# Nanobody mutations against a P-II family nitrogen regulator

The target was the P-II family nitrogen regulator from Kiloniella laminariae.

Target sequence: MSDKKQPKLVVIITESVIETTLLTDLEVLGVKGFTISDVRGRGHRGTRAGEWGIDGNIRIEIVCGESLSDQILAFLEQKYYDNYAMITYCSDVSVIRPEKFLG

Starting nanobody, numbered sequentially rather than by an antibody scheme: DVQLQESGGGLVQAGGSLRLSCAASGSGSGSFVTGWWRQAPGKEREFVARILNGEPTYLADSVKGRFTISIDSAENTLALQMNRLKPEDTAVYYCFALSWDLYWGQGTQVTVSS

Predicted starting complex, target first:
Amino acid sequence: MSDKKQPKLVVIITESVIETTLLTDLEVLGVKGFTISDVRGRGHRGTRAGEWGIDGNIRIEIVCGESLSDQILAFLEQKYYDNYAMITYCSDVSVIRPEKFLG
Amino acid sequence: DVQLQESGGGLVQAGGSLRLSCAASGSGSGSFVTGWWRQAPGKEREFVARILNGEPTYLADSVKGRFTISIDSAENTLALQMNRLKPEDTAVYYCFALSWDLYWGQGTQVTVSS
């Protein structure tokens, strides 16, 4: 299938308060590695009106196969998007030794 | 709270099959994700398979094509069908249910002899 041959980068930008819960959930889904950074930004909250705070945000980056990336996005929509400020996007990437990320 | 109970583990020869089941009981809303992890002695736990509502099933590469995960709607149980078992599949298998909280079963031993 396509995820065997095309690594994806999943980026999640959200509230830092959910970091521990979110990382635990991602690991249970089979995410093996990720990078987290503290970030500043402004965005629209999910289904609630209001402004997303500039501070107290994190960015999580995950390199994985297409099937896992699709499942991460679907999971975030099911549990997180209605309840927390969150932006998630996915792009194609090239990585050295891609077999480490596609499994 | 949700309580999970695995069954179906045991000893099997290489090339054989086993079917694990996981029954959920207790009060709570349905889970977003259910699935299986395993842990061999002295090794880190390893993802095996999961079901996310409304999505195709997802299996680890090491078991893809040999294992199948499903929900038995008549019994409301999570199942893991394990075919063409190998000695390296020997582990304690844990089911999990992820709702707002994460729940784990007690584990069931699977031993595959060569």
């Amino acid at each position: 299938m396509s995820d065997k041959k095309q690594p994806k980068l999943v980026v999640i930008i959200t509230e830092s308060v959910i970091e521990t819960t979110l990382l635990t959930d991602l690991e249970v889904l089979g995410v093996k590695g990720f990078t987290i950074s503290d970030v500043r930004g402004r965005g629209h909250r999910g289904t609630r009106a209001g402004e997303w705070g500039i501070d107290g945000n994190i960015r999580i980056e995950i390199v994985c196969g297409e099937s896992l990336s699709d499942q991460i996005l679907a999971f975030l929509e099911q549990k997180y998007y209605d309840n927390y400020a969150m932006i998630t996007y996915c792009s194609d990437v090239s990585v050295i030794r891609p077999e480490k990320f596609l499994g | 709270d949700v309580q999970l109970q695995e069954s179906g583990g045991g000893l099997v020869q290489a090339g054989g099959s086993l079917r694990l089941s996981c029954a959920a009981s207790g009060s709570g809303s349905g889970s977003f994700v259910t699935g299986w992890w395993r842990q061999a002695p002295g090794k880190e736990r390893e993802f095996v398979a999961r079901i996310l509502n409304g999505e195709p099933t997802y299996l680890a590469d090491s078991v893809k094509g040999r294992f199948t995960i499903s929900i038995d709607s008549a019994e409301n149980t999570l199942a893991l069908q394990m075919n063409r078992l190998k000695p390296e599949d020997t582990a304690v298998y844990y089911c999990f249910a992820l709702s707002w909280d994460l729940y784990w079963g007690q584990g069931t031993q699977v031993t595959v002899s060569s």

All structures and binding effects described here were computed, and none were measured.

## Phe32, Tyr58 and Phe96 at the interface

The first trial was F32V/N53D. The binder's Phe32, in CDR1, rested against the target's Gln78 and Lys79, while Asn53, in CDR2, made a backbone hydrogen bond to Gln78. Predicted effect on affinity: detrimental. No reliable pose emerged. A lost ring or a new negative charge could have been responsible, and the starting design remained the current lead.

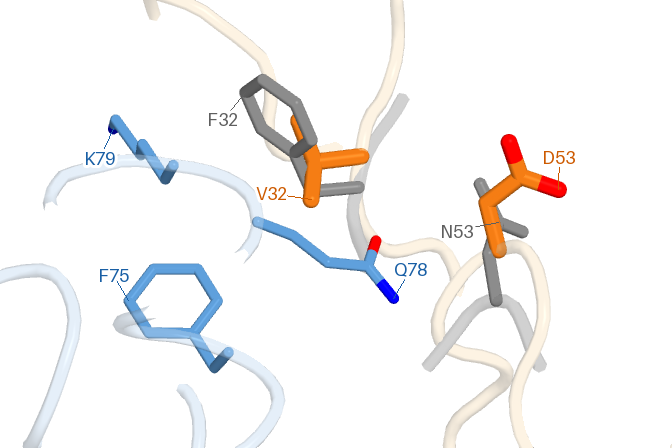
F32V/N53D near the target's Phe75, Gln78 and Lys79, with old side chains in gray, new ones in orange and target residues in blue. In every panel, a dashed line is a polar contact in that particular model; the discussion ignores those that don't recur across predictions.

Y58V/F96G replaced two binder aromatics: Tyr58 in CDR2, which touched the target's Ser67 and Leu68, and Phe96 in CDR3, which touched Val28. The call for this pair was that predicted binding went down. The variant could not be placed with confidence. Glycine removes a side chain altogether and probably left Val28 less covered, though neither mutation was isolated.

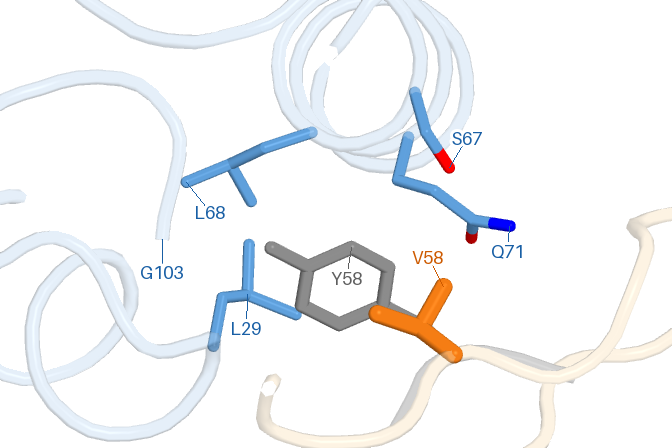
Y58V laid onto the earlier design's pose, with the target's Leu29, Ser67, Leu68, Gln71 and Gly103.

## CDR3 beside Asp25 and Lys79

S99Y changed a binder serine whose contact was a backbone hydrogen bond to the target's Lys79. The variant was predicted to bind less avidly than the current lead, and its pose was uncertain. Tyrosine has the same backbone atoms, so the side chain may have disturbed the loop shape that presented them.

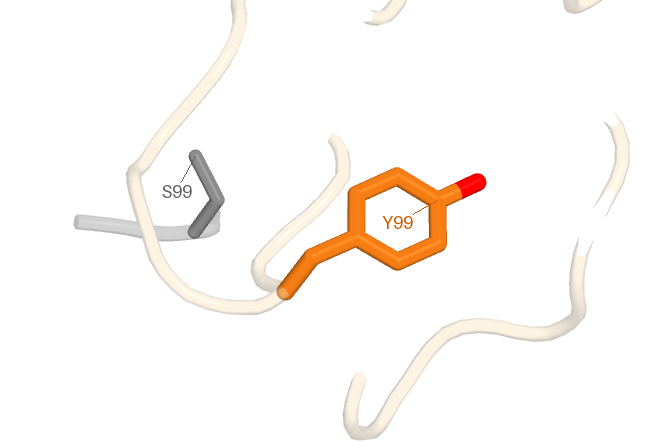
S99Y, with no target residue close enough to be drawn.

Next door, L98V shortened a binder leucine that lay against the target's Asp25 and Phe75. It was computed to be unfavorable for binding, with no dependable pose. Valine is still hydrophobic but branches closer to the backbone, so it may have fallen short of Phe75.

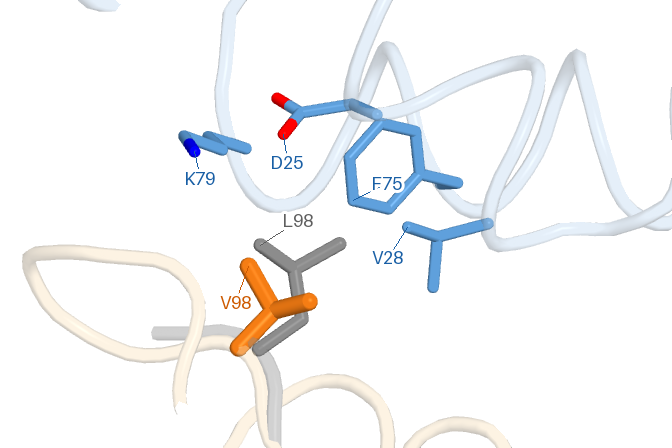
L98V laid onto the earlier design's pose, with the target's Asp25, Val28, Phe75 and Lys79.

S99F returned to the serine that bonded through its backbone to the target's Lys79. Expected effect on affinity: detrimental. Again the binding geometry was unresolved. Since phenylalanine lacks tyrosine's hydroxyl, that group alone could not explain both results, and the loop seemed to depend on something serine supplied.

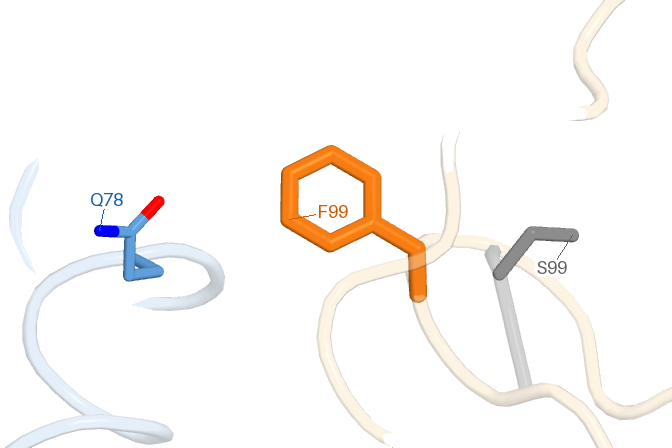
S99F beside the target's Gln78.

L98F put a ring in place of the binder leucine touching the target's Asp25 and Phe75. Here the prediction was that binding went down, without a convincing pose. With both a smaller and a larger hydrophobic residue faring worse, leucine's particular shape appeared to matter.

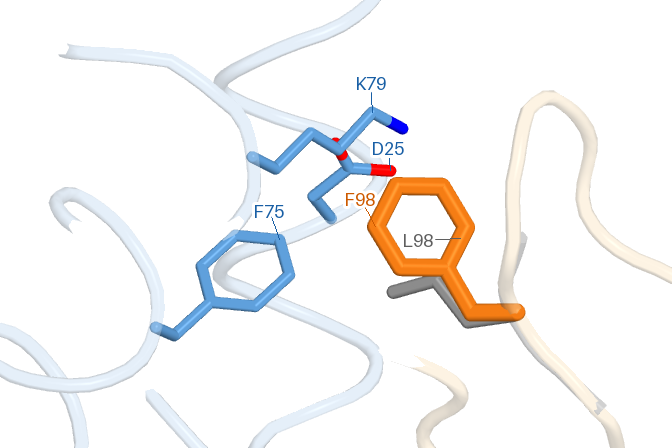
L98F laid onto the earlier design's pose, with the target's Asp25, Phe75 and Lys79.

## CDR2 along the helix from Gln71 to Gln78

L52Y enlarged the binder's Leu52, which sat against the target's Gln71, Ala74, Phe75 and Gln78. The variant was expected to bind about as well as the current lead, which stayed in place.

The pose shifted. Tyr52 touched the target's Leu29 and Gln71 and hydrogen-bonded to the Leu29 backbone. The binder's Phe32 traded Gln78 and Lys79 for Leu29 and Ala74, its Tyr58 gained a hydrogen bond to Ser67, and its Val33 left Phe75. The gains and losses apparently canceled.

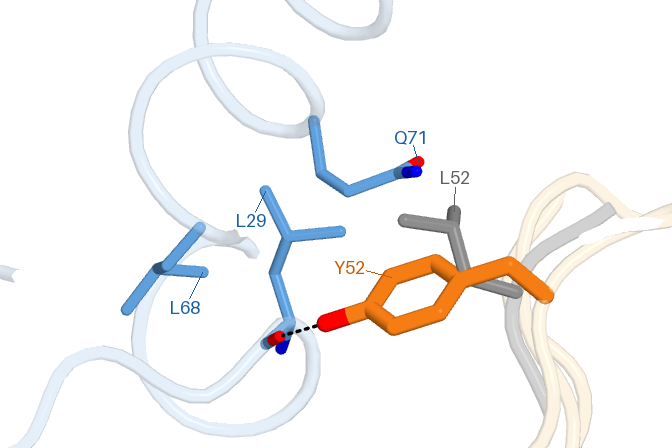
L52Y with the old binder laid onto the new pose, beside the target's Leu29, Leu68 and Gln71.

L52V instead trimmed the same leucine where it met the target's helix. The mutation was modelled as unfavorable for binding, and no trustworthy pose was found. Valine probably lacked the reach to fill a space that had room for tyrosine.

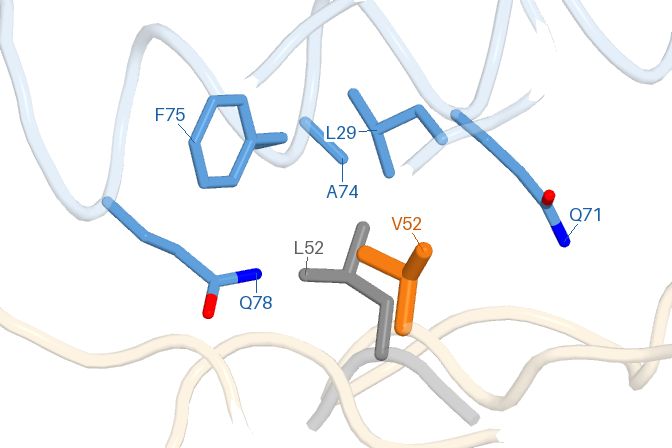
L52V near the target's Leu29, Gln71, Ala74, Phe75 and Gln78.

## CDR1 and the surrounding contacts

F32L/R50K altered the binder's ring beside the target's Gln78 and Lys79, along with Arg50 in CDR2. That arginine touched the target's Leu29 and Gln71, hydrogen-bonding to the backbone of the first and also to the second. Computed effect on affinity: detrimental. The pose was unreliable. Lysine keeps the charge but lacks arginine's branched array of hydrogen-bond donors, although the loss of Phe32 could equally have been responsible.

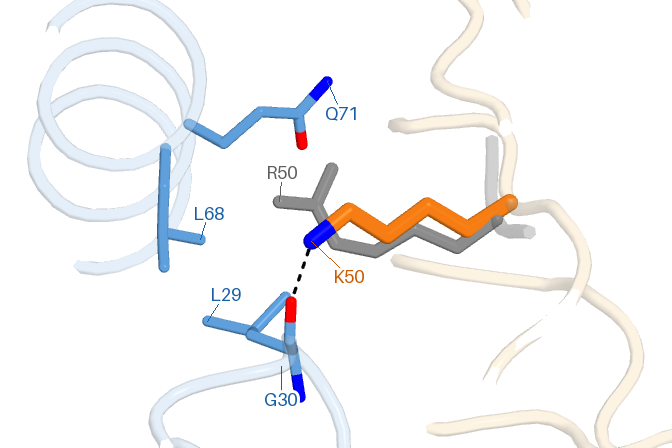
R50K near the target's Leu29, Gly30, Leu68 and Gln71.

F32V then appeared alone, again removing the ring from the target's Gln78 and Lys79. The call was that predicted binding fell, and the variant had no well-defined placement. This mutation was therefore costly even without N53D, perhaps because valine could not cover the long side chains of those two target residues.

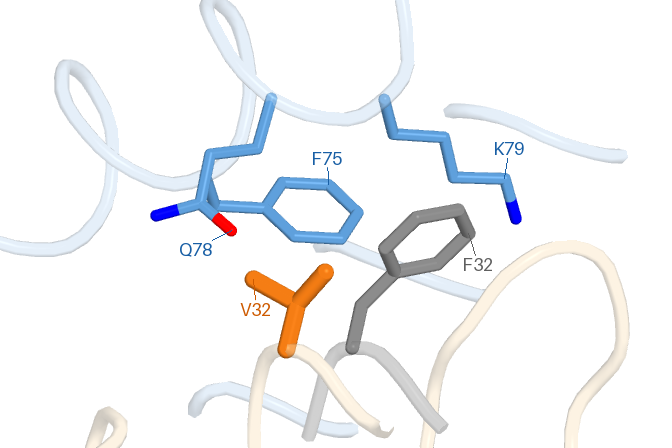
F32V near the target's Phe75, Gln78 and Lys79.

F32Y/Y58L added a hydroxyl to that binder ring and put leucine in place of the tyrosine touching the target's Ser67 and Leu68. The pair was predicted to bind less avidly than the current lead. With two mutations and no secure pose, this trial could not assign the loss to either.

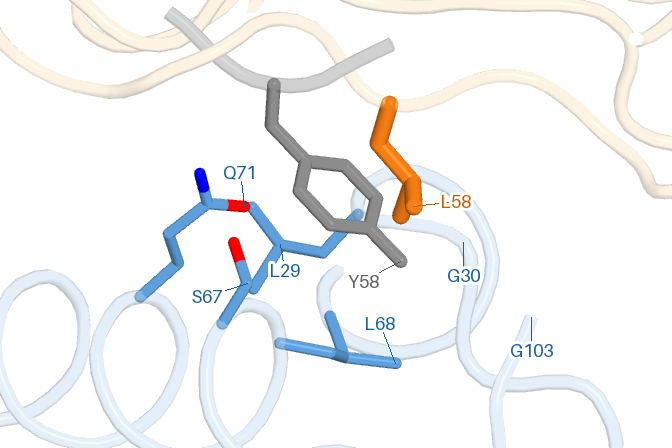
Y58L near the target's Leu29, Gly30, Ser67, Leu68, Gln71 and Gly103.

S99D placed a negative charge on the binder residue that made a backbone bond to the target's Lys79. It was predicted to be unfavorable for binding, and the pose was doubtful. Aspartate might seem a natural partner for lysine, but the original contact did not use the side chain. Like the two aromatics, it may have upset the loop's conformation.

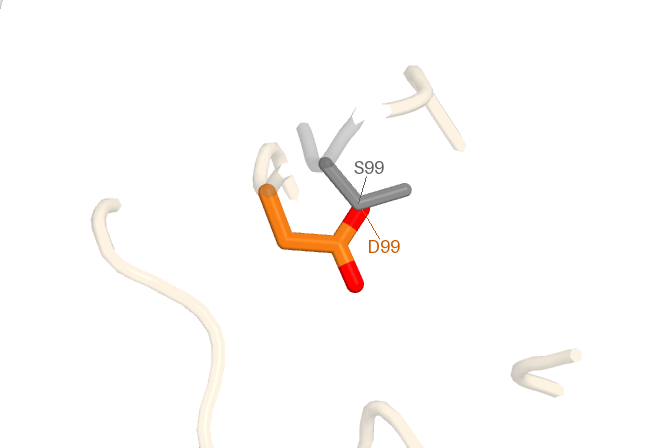
S99D, with no target residue near enough to appear.

T34I changed a binder threonine in CDR1 that had no consistent contact with the target. Modelled effect on affinity: beneficial, and the variant became the current lead. Ile34 made no consistent contact either, so the interface did not explain the gain. Isoleucine keeps threonine's beta branching while adding hydrophobic bulk, which might have steadied the nanobody itself.

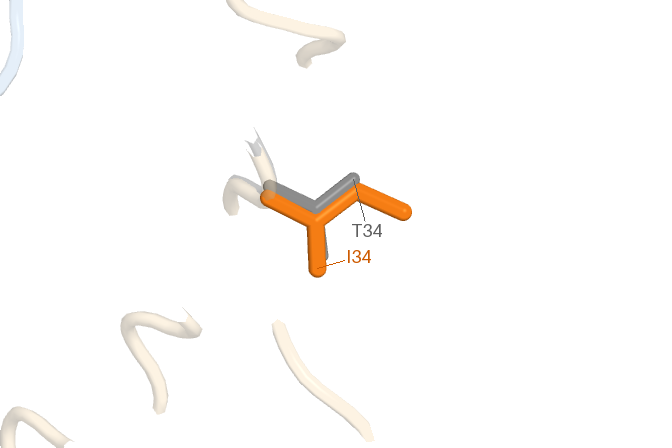
T34I, with no target residue within drawing range.

With Ile34 carried forward, F32Y was tried as a single mutation at the ring touching the target's Gln78 and Lys79. This time the call was that predicted binding dropped sharply, with no credible pose. Even one added hydroxyl was poorly tolerated, possibly through crowding or burial without a partner. Together with the valine result, this suggested a close fit around phenylalanine.

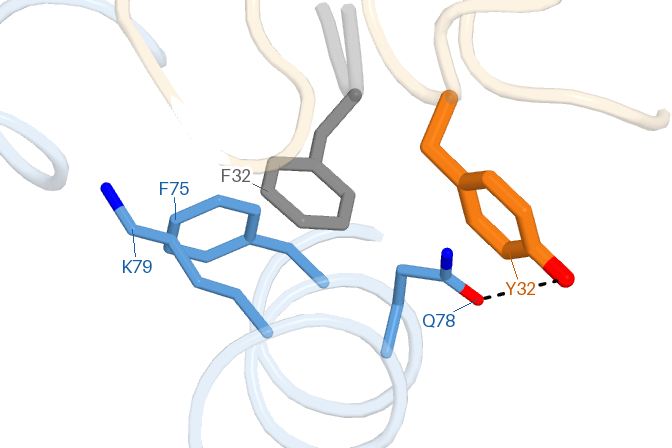
F32Y near the target's Phe75, Gln78 and Lys79.

## The surface around Val28, Leu29 and Gln71

P56D/Y58L changed two CDR2 residues. In the current lead, Pro56 made a backbone hydrogen bond to the target's Gln71, and Tyr58 touched Ser67, Leu68 and Gln71. The variant was expected to bind more avidly, and it became the new lead.

Asp56 now rested against the target's Gln71, and Leu58 against Gly30. Elsewhere, the binder's Arg45 gained a salt bridge to Glu27, its Leu52 reached Leu29, and its Asn53 gained a hydrogen bond to Gln78. The binder's Trp37 lost its hydrogen bond to the Val28 backbone, while Phe47 and Arg50 lost packing against Leu29 and Gln71, respectively. The benefit may have come from this broad resettling, and neither mutation could be credited alone.

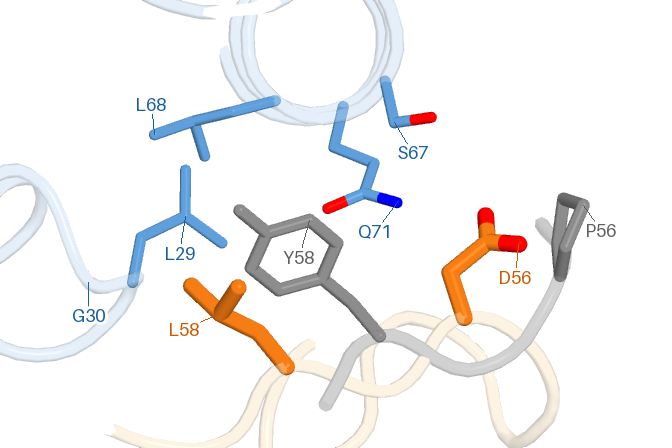
P56D/Y58L near the target's Leu29, Gly30, Ser67, Leu68 and Gln71.

On that three-mutation lead, F96L replaced the binder ring lying against the target's Val28. It was computed to be strongly unfavorable for binding, and the pose became uncertain. Leucine preserved hydrophobicity, so the broad, flat ring probably mattered, either for covering Val28 or for supporting CDR3. That also fitted the earlier variant containing glycine here.

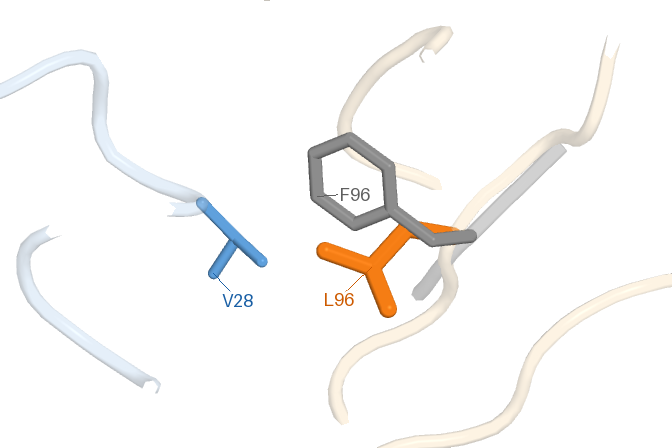
F96L laid onto the earlier design's pose, beside the target's Val28.

V33Y enlarged a small CDR1 residue that touched the target's Phe75. Predicted effect on affinity: severely detrimental. No convincing pose remained. Tyrosine was probably too bulky for a position so close to the target's helical surface.

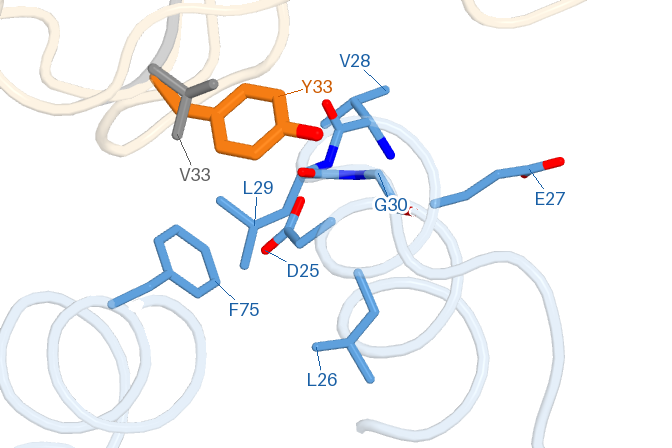
V33Y laid onto the earlier design's pose, with the target's Asp25 through Gly30 and Phe75.

R50E/W100E introduced two acids. The binder's Arg50 had touched the target's Leu29 and hydrogen-bonded to its backbone and to Gln71. Trp100, in CDR3, had lain against Lys79 and made a backbone hydrogen bond to it. The call for this pair was a steep fall in predicted binding.

Glu50 still touched the target's Leu29 but made neither hydrogen bond, and Glu100 only grazed Lys79. The binder's Leu98 gained contact with Leu29, but its Leu52 lost that contact, Val33 left Phe75, and the Arg45 salt bridge disappeared. Glutamate could replace neither arginine's donors nor tryptophan's surface, so both mutations plausibly contributed.

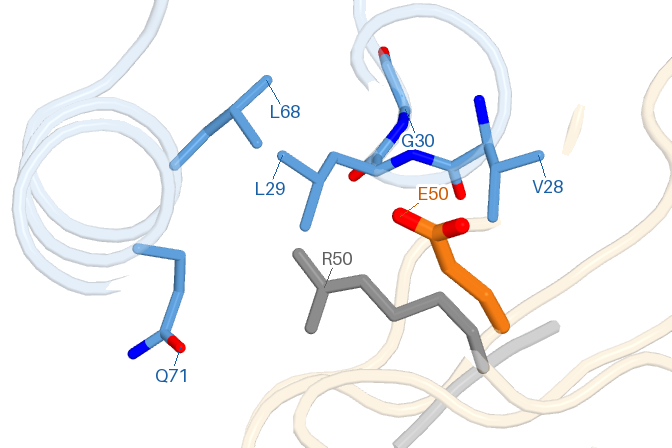
R50E near the target's Val28, Leu29, Gly30, Leu68 and Gln71.

L52F changed the binder's Leu52, which in the current lead touched the target's Leu29 and Gln71. The variant was predicted to bind more avidly and took over as the lead.

Phe52 kept both contacts and added the target's Ala74 and Phe75. The binder's Leu98 also reached Val28, although Val33 lost Phe75 and Arg45 lost its salt bridge. The ring seemed to span the gap from Leu29 to Phe75. Tyrosine's hydroxyl may have steered the earlier variant into a different arrangement, but that trial used a different lead, so the comparison was indirect.

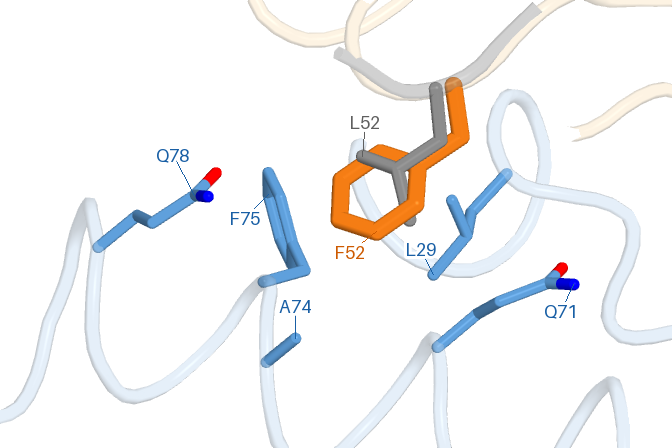
L52F near the target's Leu29, Gln71, Ala74, Phe75 and Gln78.

## What the target wants from a binder

The best design combined T34I/L52F/P56D/Y58L. It was predicted to bind far better than the starting nanobody, with a confidently modelled interface.

Final sequence: DVQLQESGGGLVQAGGSLRLSCAASGSGSGSFVIGWWRQAPGKEREFVARIFNGEDTLLADSVKGRFTISIDSAENTLALQMNRLKPEDTAVYYCFALSWDLYWGQGTQVTVSS

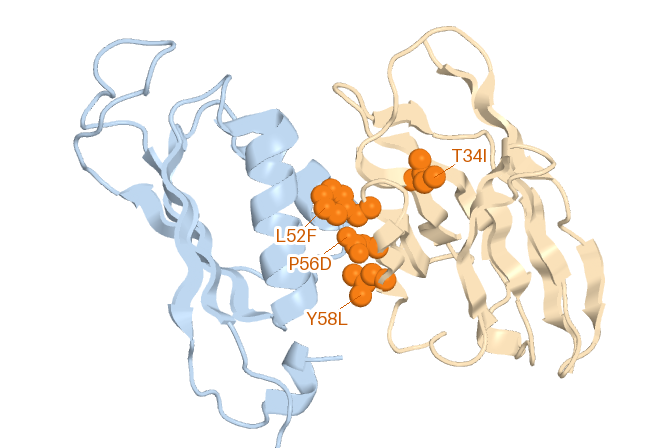
The final complex, with the target in pale blue, the binder in pale orange and side chains that differ from the start as orange spheres.

The predictions favored close hydrophobic coverage of the target's Val28, Leu29 and Phe75. On the binder, that meant phenylalanine at 96 against Val28, phenylalanine at 52 between Leu29 and Phe75, and phenylalanine at 32 against Phe75, Gln78 and Lys79. Leucine suited position 98, and compact valine suited 33. The binder's Trp37, Leu102 and Trp104 also covered Val28, though they were never varied.

Around this core, the favored design kept Arg50 donating hydrogen bonds to the target's Leu29 backbone and Gln71, Asn53 bonding to Gln78, and Ser99 and Trp100 making backbone bonds to Lys79. The binder's Asp61 formed a salt bridge with the target's Lys32. Evidence for Arg50, Asn53 and Trp100 came only from paired mutations. Asp56 and Leu58 were favored together, and Ile34 helped without a steady target contact.

The predictions argued against valine or tyrosine at binder position 32, tyrosine at 33, valine at 52, leucine at 96, resizing Leu98, aromatics or aspartate at 99, and paired glutamates at 50 and 100. Above all, they favored side chains matched in shape to each site, since even conservative swaps could be costly.